The target is an archaeal adenosylmethionine decarboxylase: MNIKYLYAKLNGCRPDKLADEKVLVRLLDDISSEINVHVVKRMSHYYGPGVSVVFLLAESHISVHTWPELGFADFEIVSCTGNSDVNKGLEMAAKALGATKVDKQISEYKQNVPVINIRKRRESKI

The starting design is a 63-residue minibinder: SSEDIKIVKFMSPATFDRIETILNKLREEIENDDDDDDPEVERAFLIAMSDFEYYKKLFKEVN

In silico complex, binder last:
């Protein structure tokens, strides 16, 4: 199973949005609905003034962590969804938070299934 | 992988503290809610924790 991991830095964000736990939870709900992923669990935490929100998905997670005092947030999508879906999610986050600079990195990796084939050679070990 | 190394060098160190804190809160909530022991929730949490531990370990190796 191929997993796509998008990590992004959002700079120049609006501090009032970054400090608002409810805005951030609603943002992740809207993204989850738009990219059609199943949310299994939601968790948020207010640090003051920063906020963290994590949505557990059936296939991984989405998260945002904010520093309103810096105008900065990081944003994660980890899922087996397509490239267009992770970029759409990032676009929505950047727009909602008013980011003026967005820098991202994407990685893909394979998940081994040991029960199915224990003799299967791992890519990293050969 | 080289892509994973790029990600961990790109990530802010403070982000790891944030992720660890909220995952520990999730663990406590899942463990304390005996009546809602949903295998789907537990599985999703273990996957997220496994991903975090991998990137945290890699971050320490390259920094």
């Amino acid at each position: 199973m191929n997993i796509k991991y998008l990590y992004a830095k959002l700079n120049g964000c609006r501090p009032d949005k970054l400090a608002d736990e409810k805005v951030l939870v609603r943002l992740l709900d809207d993204i989850s609905s738009e990219i059609n992923v199943h949310v299994v669990k939601r968790m948020s935490h207010y640090y003051g003034p920063g906020v963290s929100v994590v949505f557990l998905l059936a296939e991984s997670h989405i998260s945002v962590h904010t520093w309103p005092e810096l105008g900065f947030a990081d944003f994660e999508i980890v899922s087996c969804t397509g490239n267009s879906d992770v970029n759409k999610g990032l676009e929505m986050a950047a727009k909602a938070l008013g980011a003026t600079k967005v820098d991202k990195q994407i990685s893909e990796y394979k998940q081994n299934v040991p029960v199915i084939n224990i003799r299967k050679r791992r890519e990293s070990k050969i | 992988s080289s892509e994973d190394i790029k990600i961990v060098k790109f990530m802010s160190p403070a982000t790891f503290d944030r992720i660890e804190t909220i995952l520990n809160k999730l663990r406590e909530e899942i463990e304390n809610d005996d009546d809602d022991d949903d295998p789907e929730v537990e599985r999703a949490f273990l996957i997220a924790m496994s991903d975090f531990e991998y990137y945290k370990k890699l971050f320490k190796e390259v920094n």

The site is mostly a face of the target's β-sheet. Binder helix 1 lies against target Y5, Y7 and the strand from D103 to S107. Helix 2 runs past target W67, H65, Y47 and M43, and helix 3 reaches target V40, L56 and Y109. All structures and binding effects here are predictions and may be mistaken.

Each variant is compared with the baseline, the best design up to that point.

## Variant 1: E29→Q

What E29→Q produces is essentially unaltered predicted binding. On helix 2, the glutamate forms a salt bridge with target K41 and lies against K41 and M43. Glutamine keeps the packing and offers a hydrogen bond instead, so the charge seems dispensable. The baseline stands.

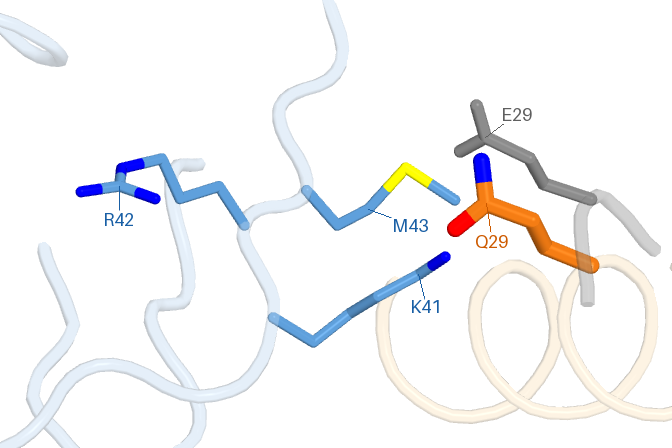
E29→Q beside target K41 and M43, with the old side chain gray, the new one orange and target residues blue. Each close-up shows one of several predicted models, with close polar atoms joined by dashes; only those that persist from model to model count as bonds in the text.

## Variant 2: R18→E and A48→V

Compared with the baseline, the binder carrying R18→E and A48→V shows a large loss of predicted affinity. R18, on helix 2, rests against target Y47, H65 and W67 and hydrogen-bonds to the backbone of target V51 and T66. A48, on helix 3, only grazes target L56 and H61. The variant has no reliable pose. Glutamate cannot donate those hydrogen bonds, which makes it the likelier culprit, though the two effects are not separated.

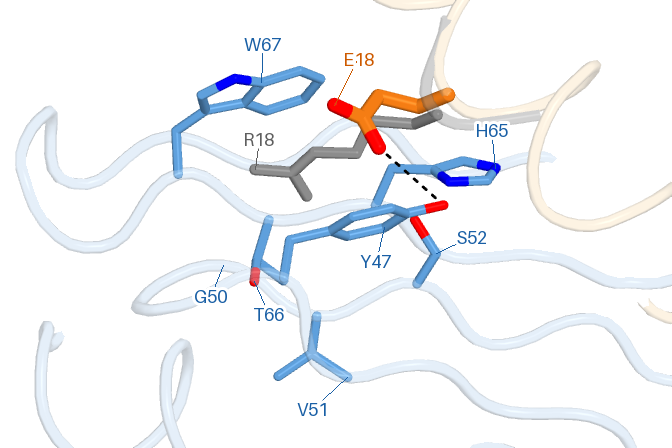
R18→E with target Y47, V51, H65, T66 and W67.

## Variant 3: F45→L and A48→I

F45→L and A48→I leave the predicted hold on the target about as it was. On helix 3, leucine 45 brushes target L56 as lightly as phenylalanine does. Isoleucine 48 reaches target L56 and H61 properly, and binder T15 settles against target Y7. The added packing brings no net benefit, and neither substitution is kept.

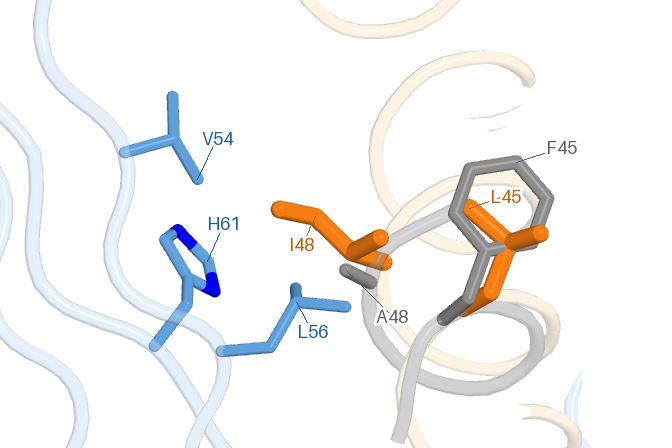
A48→I and F45→L near target V54, L56 and H61.

## Variant 4: F10→R and R18→V

Predicted affinity for the variant with F10→R and R18→V falls sharply. F10, on helix 1, normally packs against target Y7, K9 and D103 through Q105. Arginine puts a positive charge near two target lysines, while valine at 18 is short and has no side-chain donor. Either could do harm, and no dependable pose emerges to distinguish them.

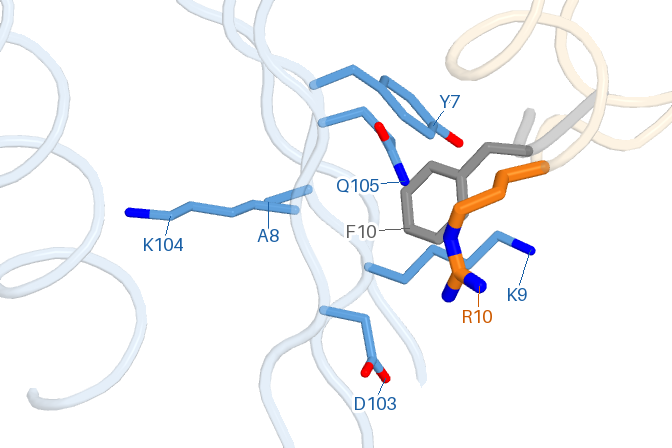
F10→R near target Y7, K9 and D103 through Q105, with the variant laid onto the earlier design's pose.

## Variant 5: R18→F

The binder bearing R18→F is predicted to stick to the target far worse than the baseline. The ring still meets target Y47, H65 and W67, but the hydrogen bonds to the V51 and T66 backbone are gone. Binder I19 and I22 also lose some packing, and small gains at F10 and S12 do not compensate. Aromatic contact alone is apparently not enough here.

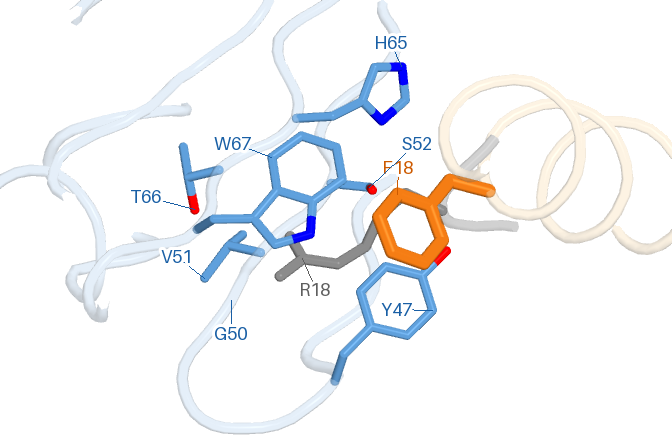
R18→F among target Y47, V51, H65, T66 and W67.

## Variant 6: R18→L

What R18→L produces is much weaker predicted binding, with no trustworthy placement of the binder. Leucine can mimic part of arginine's aliphatic stem, but it presumably fails because it offers the target's backbone carbonyls nothing.

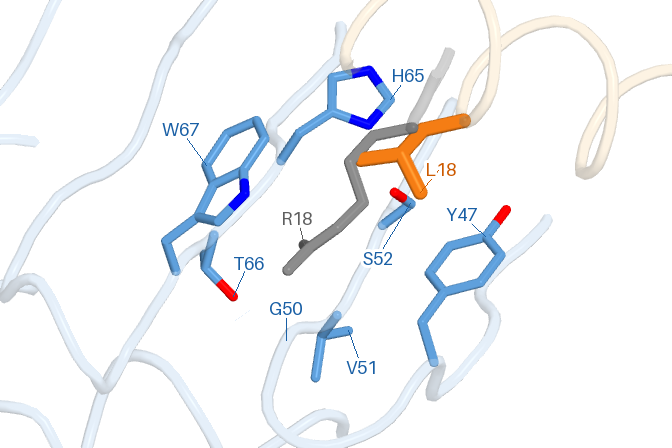
R18→L with target Y47, V51, H65, T66 and W67.

## Variant 7: R18→T

Against the baseline, the binder carrying R18→T shows a steep drop in computed affinity. Threonine touches target Y47 and makes a backbone hydrogen bond with it, but no longer reaches H65, W67, V51 or T66. A new salt bridge from binder D36 to target K41 does not rescue it. A polar group on so short a side chain seems of little use.

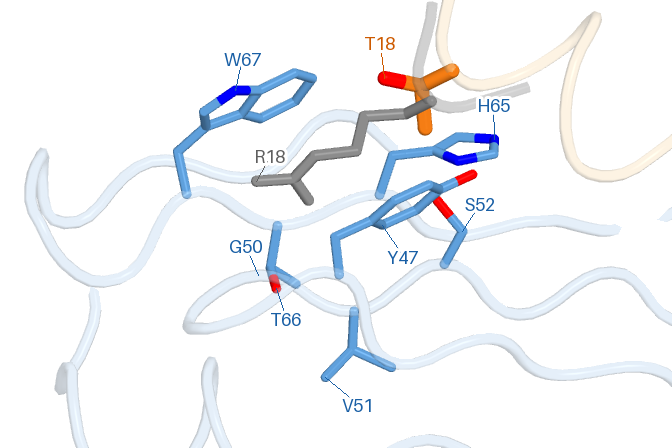
R18→T beside target Y47, with V51, H65, T66 and W67 also drawn.

## Variant 8: E3→D and D4→N

E3→D and D4→N leave the modelled grip much the same. At the start of helix 1, position 3 still touches target S107 and position 4 still hydrogen-bonds to it. Shortening one side chain and neutralizing the other seems to matter little at this edge, and the baseline is retained.

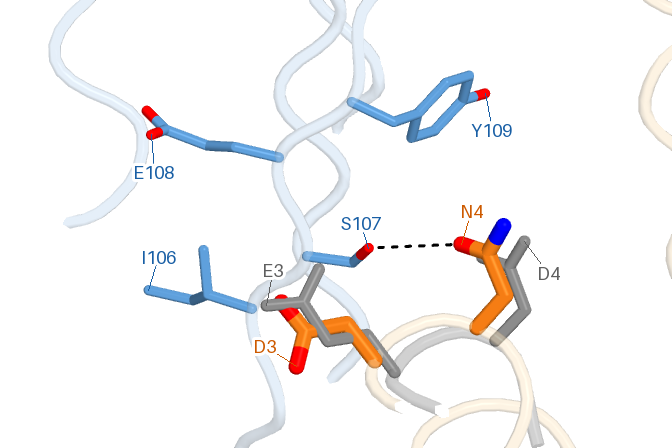
E3→D and D4→N along target I106 through Y109.

## Variant 9: R18→H and K25→I

Predicted affinity goes down heavily with R18→H and K25→I. Isoleucine 25, on helix 2, lies against target H45 as lysine does. Histidine 18 keeps the packing with target Y47, H65 and W67 and adds a backbone hydrogen bond with Y47, but misses V51 and T66. Binder I22 and E29 also shed some packing. The earlier single substitutions point to position 18, although K25→I may contribute.

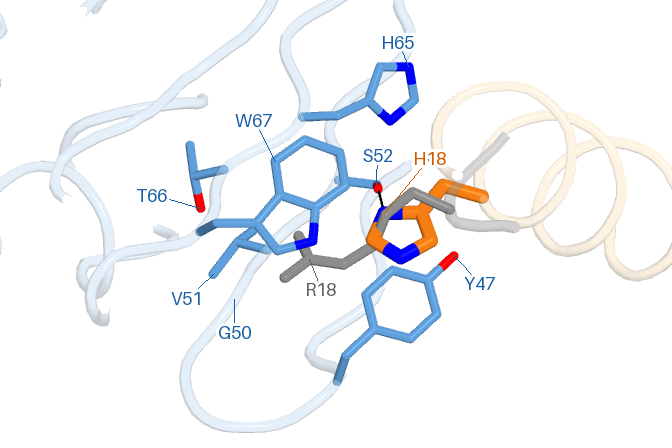
R18→H among target Y47, V51, H65, T66 and W67.

## Variant 10: E40→I

The binder bearing E40→I is expected to bind about as well as the baseline. Both side chains, on helix 3, rest against target V40, and binder K25 picks up a hydrogen bond to target H45. A more hydrophobic partner for that valine earns nothing evident, so the glutamate stays.

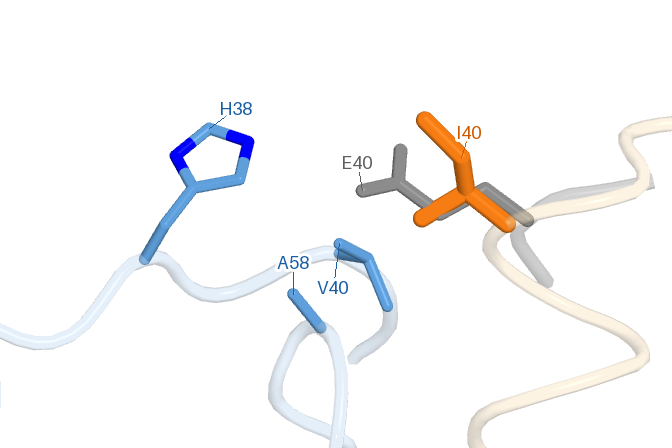
E40→I near target H38, V40 and A58.

## Variant 11: I7→M

What I7→M produces is tighter predicted binding. Isoleucine, on helix 1, touches target Y5 and S107. Methionine keeps both and extends to Y7, Q105 and I106. Nearby, binder K6 meets target Q105, and binder S12 gains a backbone hydrogen bond with target Y7 and contact with F72. The longer, unbranched side chain probably fits better across these strands. This variant becomes the baseline.

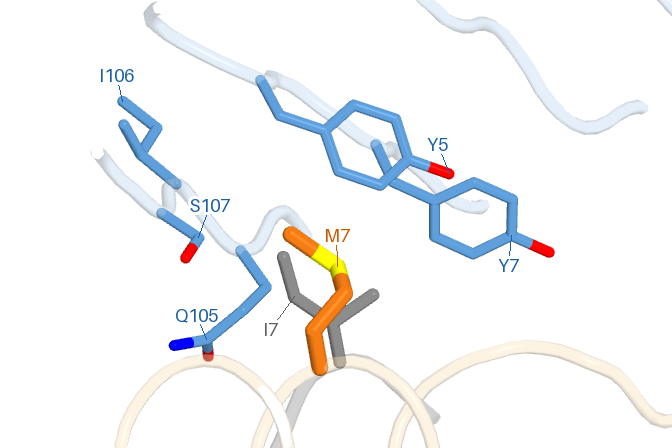
I7→M against target Y5, Y7, Q105, I106 and S107.

## Variant 12: M11→Y and R18→Y

Relative to the new baseline, the binder carrying M11→Y and R18→Y shows a severe loss of predicted affinity. M11, in the loop after helix 1, normally lies against target Y7, but this variant cannot be placed with confidence. Losing the arginine's hydrogen bonds could account for the result, so it says little about tyrosine at 11.

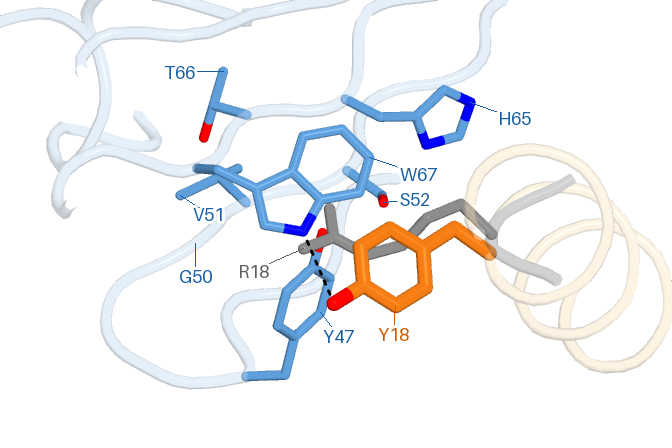
R18→Y with target Y47, V51, H65, T66 and W67.

## Variant 13: R18→F

R18→F, now alongside M7, leaves the predicted hold far looser. The ring again packs against target Y47, H65 and W67, this time with a backbone hydrogen bond to Y47, and the bonds to V51 and T66 are again missing. Binder I22 also slips off target V53. The improved helix 1 evidently cannot make up for the arginine.

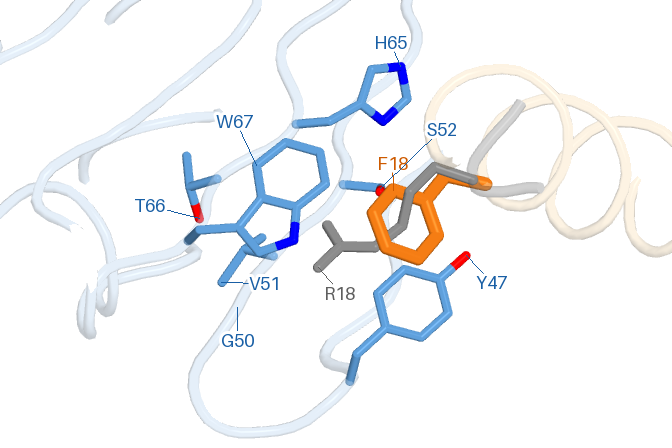
R18→F on the M7 background, among target Y47, V51, H65, T66 and W67.

## Variant 14: R18→K

Predicted affinity for the R18→K variant goes down, though less drastically than with the earlier replacements. Lysine preserves the packing against target Y47, H65 and W67 and the bond to the T66 backbone. It gains a backbone hydrogen bond with Y47 but loses V51. A long, positive donor seems to do part of the job, while arginine's broad guanidinium can bridge both backbone sites.

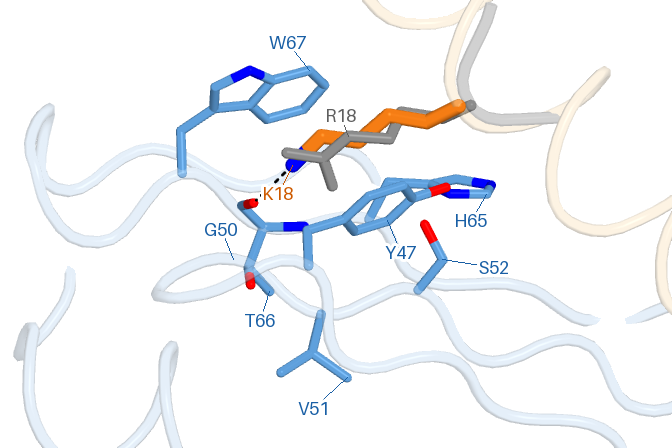
R18→K among target Y47, V51, H65, T66 and W67.

## Variant 15: E3→Q

The binder bearing E3→Q is predicted to hold on about as well as the baseline. In the current model, E3 hydrogen-bonds to the backbone of target E108. Glutamine does likewise and also touches S107. The charge here appears unimportant, and the substitution is not carried forward.

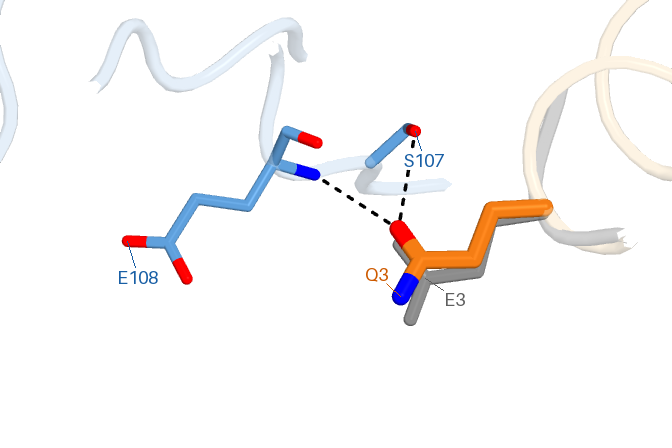
E3→Q beside target S107 and E108.

## Variant 16: F10→Y and D51→E

What F10→Y and D51→E produce together is weaker predicted binding. Tyrosine keeps the phenylalanine's contacts and adds a hydrogen bond to the backbone of target D103. Glutamate 51, on helix 3, keeps the bond to target Y109. Binder S12 loses touch with target F72, but the contacts do not really explain the decline or assign it to either substitution.

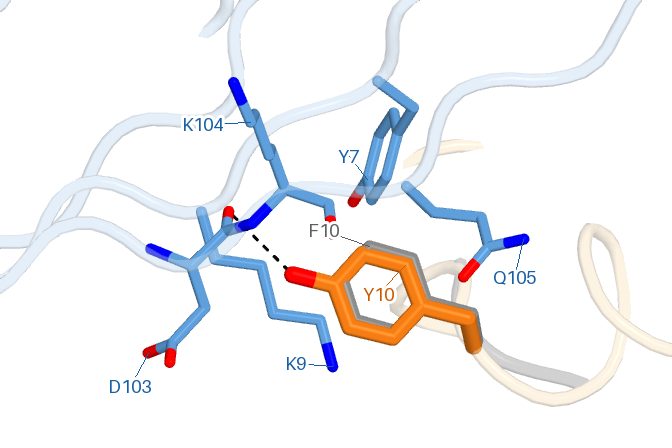
F10→Y against target Y7, K9, D103, K104 and Q105.

## Variant 17: L26→W and A44→I

Compared with the baseline, the binder carrying L26→W and A44→I shows a large fall in computed affinity. Tryptophan, on helix 2, adds target K41 to leucine's contacts with M43 and L56. Isoleucine, on helix 3, adds target V40 to alanine's contact with L56. Farther away, binder E3, M7 and I22 lose their contacts with target E108, I106 and V53, respectively. The combined bulk may prop the binder away from the sheet.

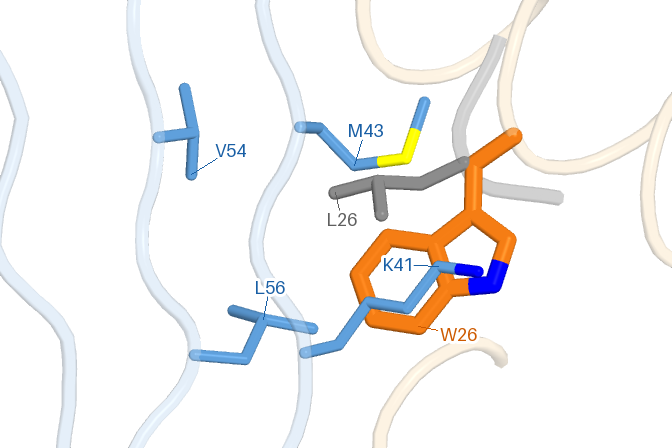
L26→W near target K41, M43, V54 and L56.

## Variant 18: I19→M and A48→T

I19→M and A48→T leave the predicted hold on the target tighter. On helix 2, methionine keeps isoleucine's contact with target H65 and reaches V54 too. Threonine 48 packs against target L56 and H61, which alanine scarcely meets, and hydrogen-bonds to the backbone of S60. Binder F45 closes onto target L56, while T15 gives up its hydrogen bond to target Y7.

Isoleucine at 48 made similar packing in variant 3 without a net gain, so threonine's hydroxyl or methionine's reach may be the difference. Neither is tested alone, and both enter the baseline.

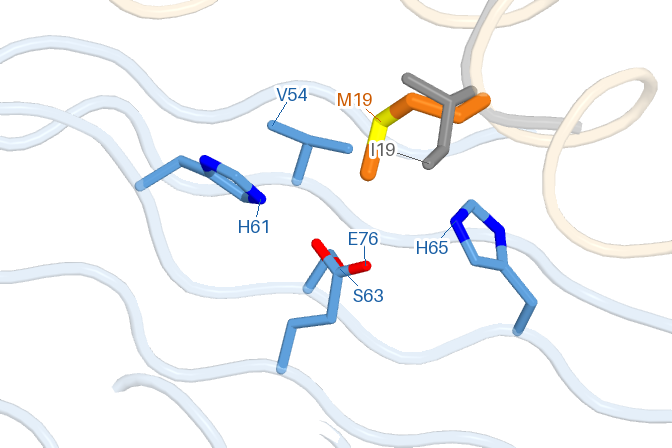
I19→M near target V54, H61, S63, H65 and E76.

## Variant 19: M7→I and F10→M

Predicted affinity stays about the same with M7→I and F10→M. Isoleucine 7 loses target Y5 and I106 but touches S107. Methionine 10 keeps most of the ring's packing, though not target Q105 or the backbone hydrogen bond with K9. Binder S12 lets go of target Y7 and F72, while binder D4, M19 and R43 gain contacts. These changes may offset one another, or the advantage of M7 may depend on its neighbors. The baseline stands.

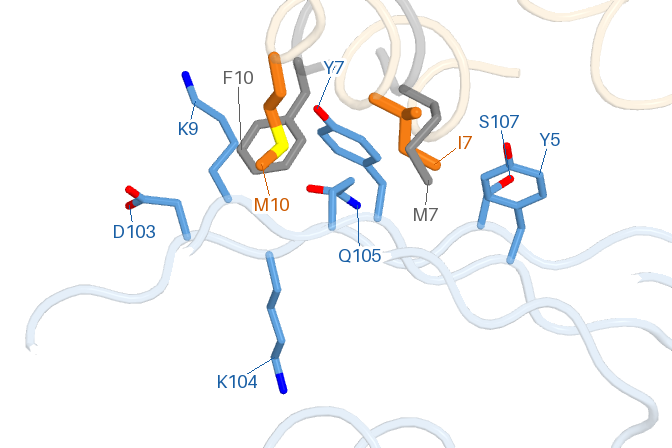
F10→M and M7→I against target Y5, Y7, K9, D103 through Q105, and S107.

## The resulting design

The best design is variant 18, which carries I7→M, I19→M and A48→T. It has a confidently modelled interface and is predicted to bind far better than the start.

Its sequence is: SSEDIKMVKFMSPATFDRMETILNKLREEIENDDDDDDPEVERAFLITMSDFEYYKKLFKEVN

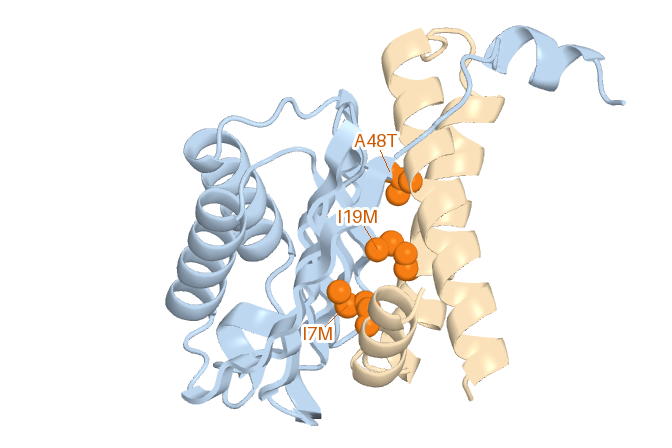
The final complex, with the target pale blue, the binder pale orange and the side chains that differ from the start as orange spheres.

## What this target wants

Above all, the predictions favor arginine at binder position 18, lying against target Y47, H65 and W67 and bonding to the backbone of V51 and T66. Even lysine falls short there, and phenylalanine, leucine and threonine fare much worse.

Around it, they favor flexible hydrophobic reach across the sheet: methionine at 7 toward target Y5 and Y7, and methionine at 19 toward V54 and H65, paired with threonine at 48 beside S60 and H61. Binder F10 and I22 supply broad packing, although methionine at 10 is tolerated in combination with I7. The final model also places binder E42 and L46 against target R122 and I118, contacts that no substitution probes directly.

Binder positions 3, 4, 29 and 40 accept the changes tried without predicted gain. The models argue against replacing R18, enlarging positions 26 and 44 together, or combining tyrosine at 10 with glutamate at 51. Those last two pairs both add local contacts and still lower predicted affinity, so an extra contact is not enough reason to keep a substitution.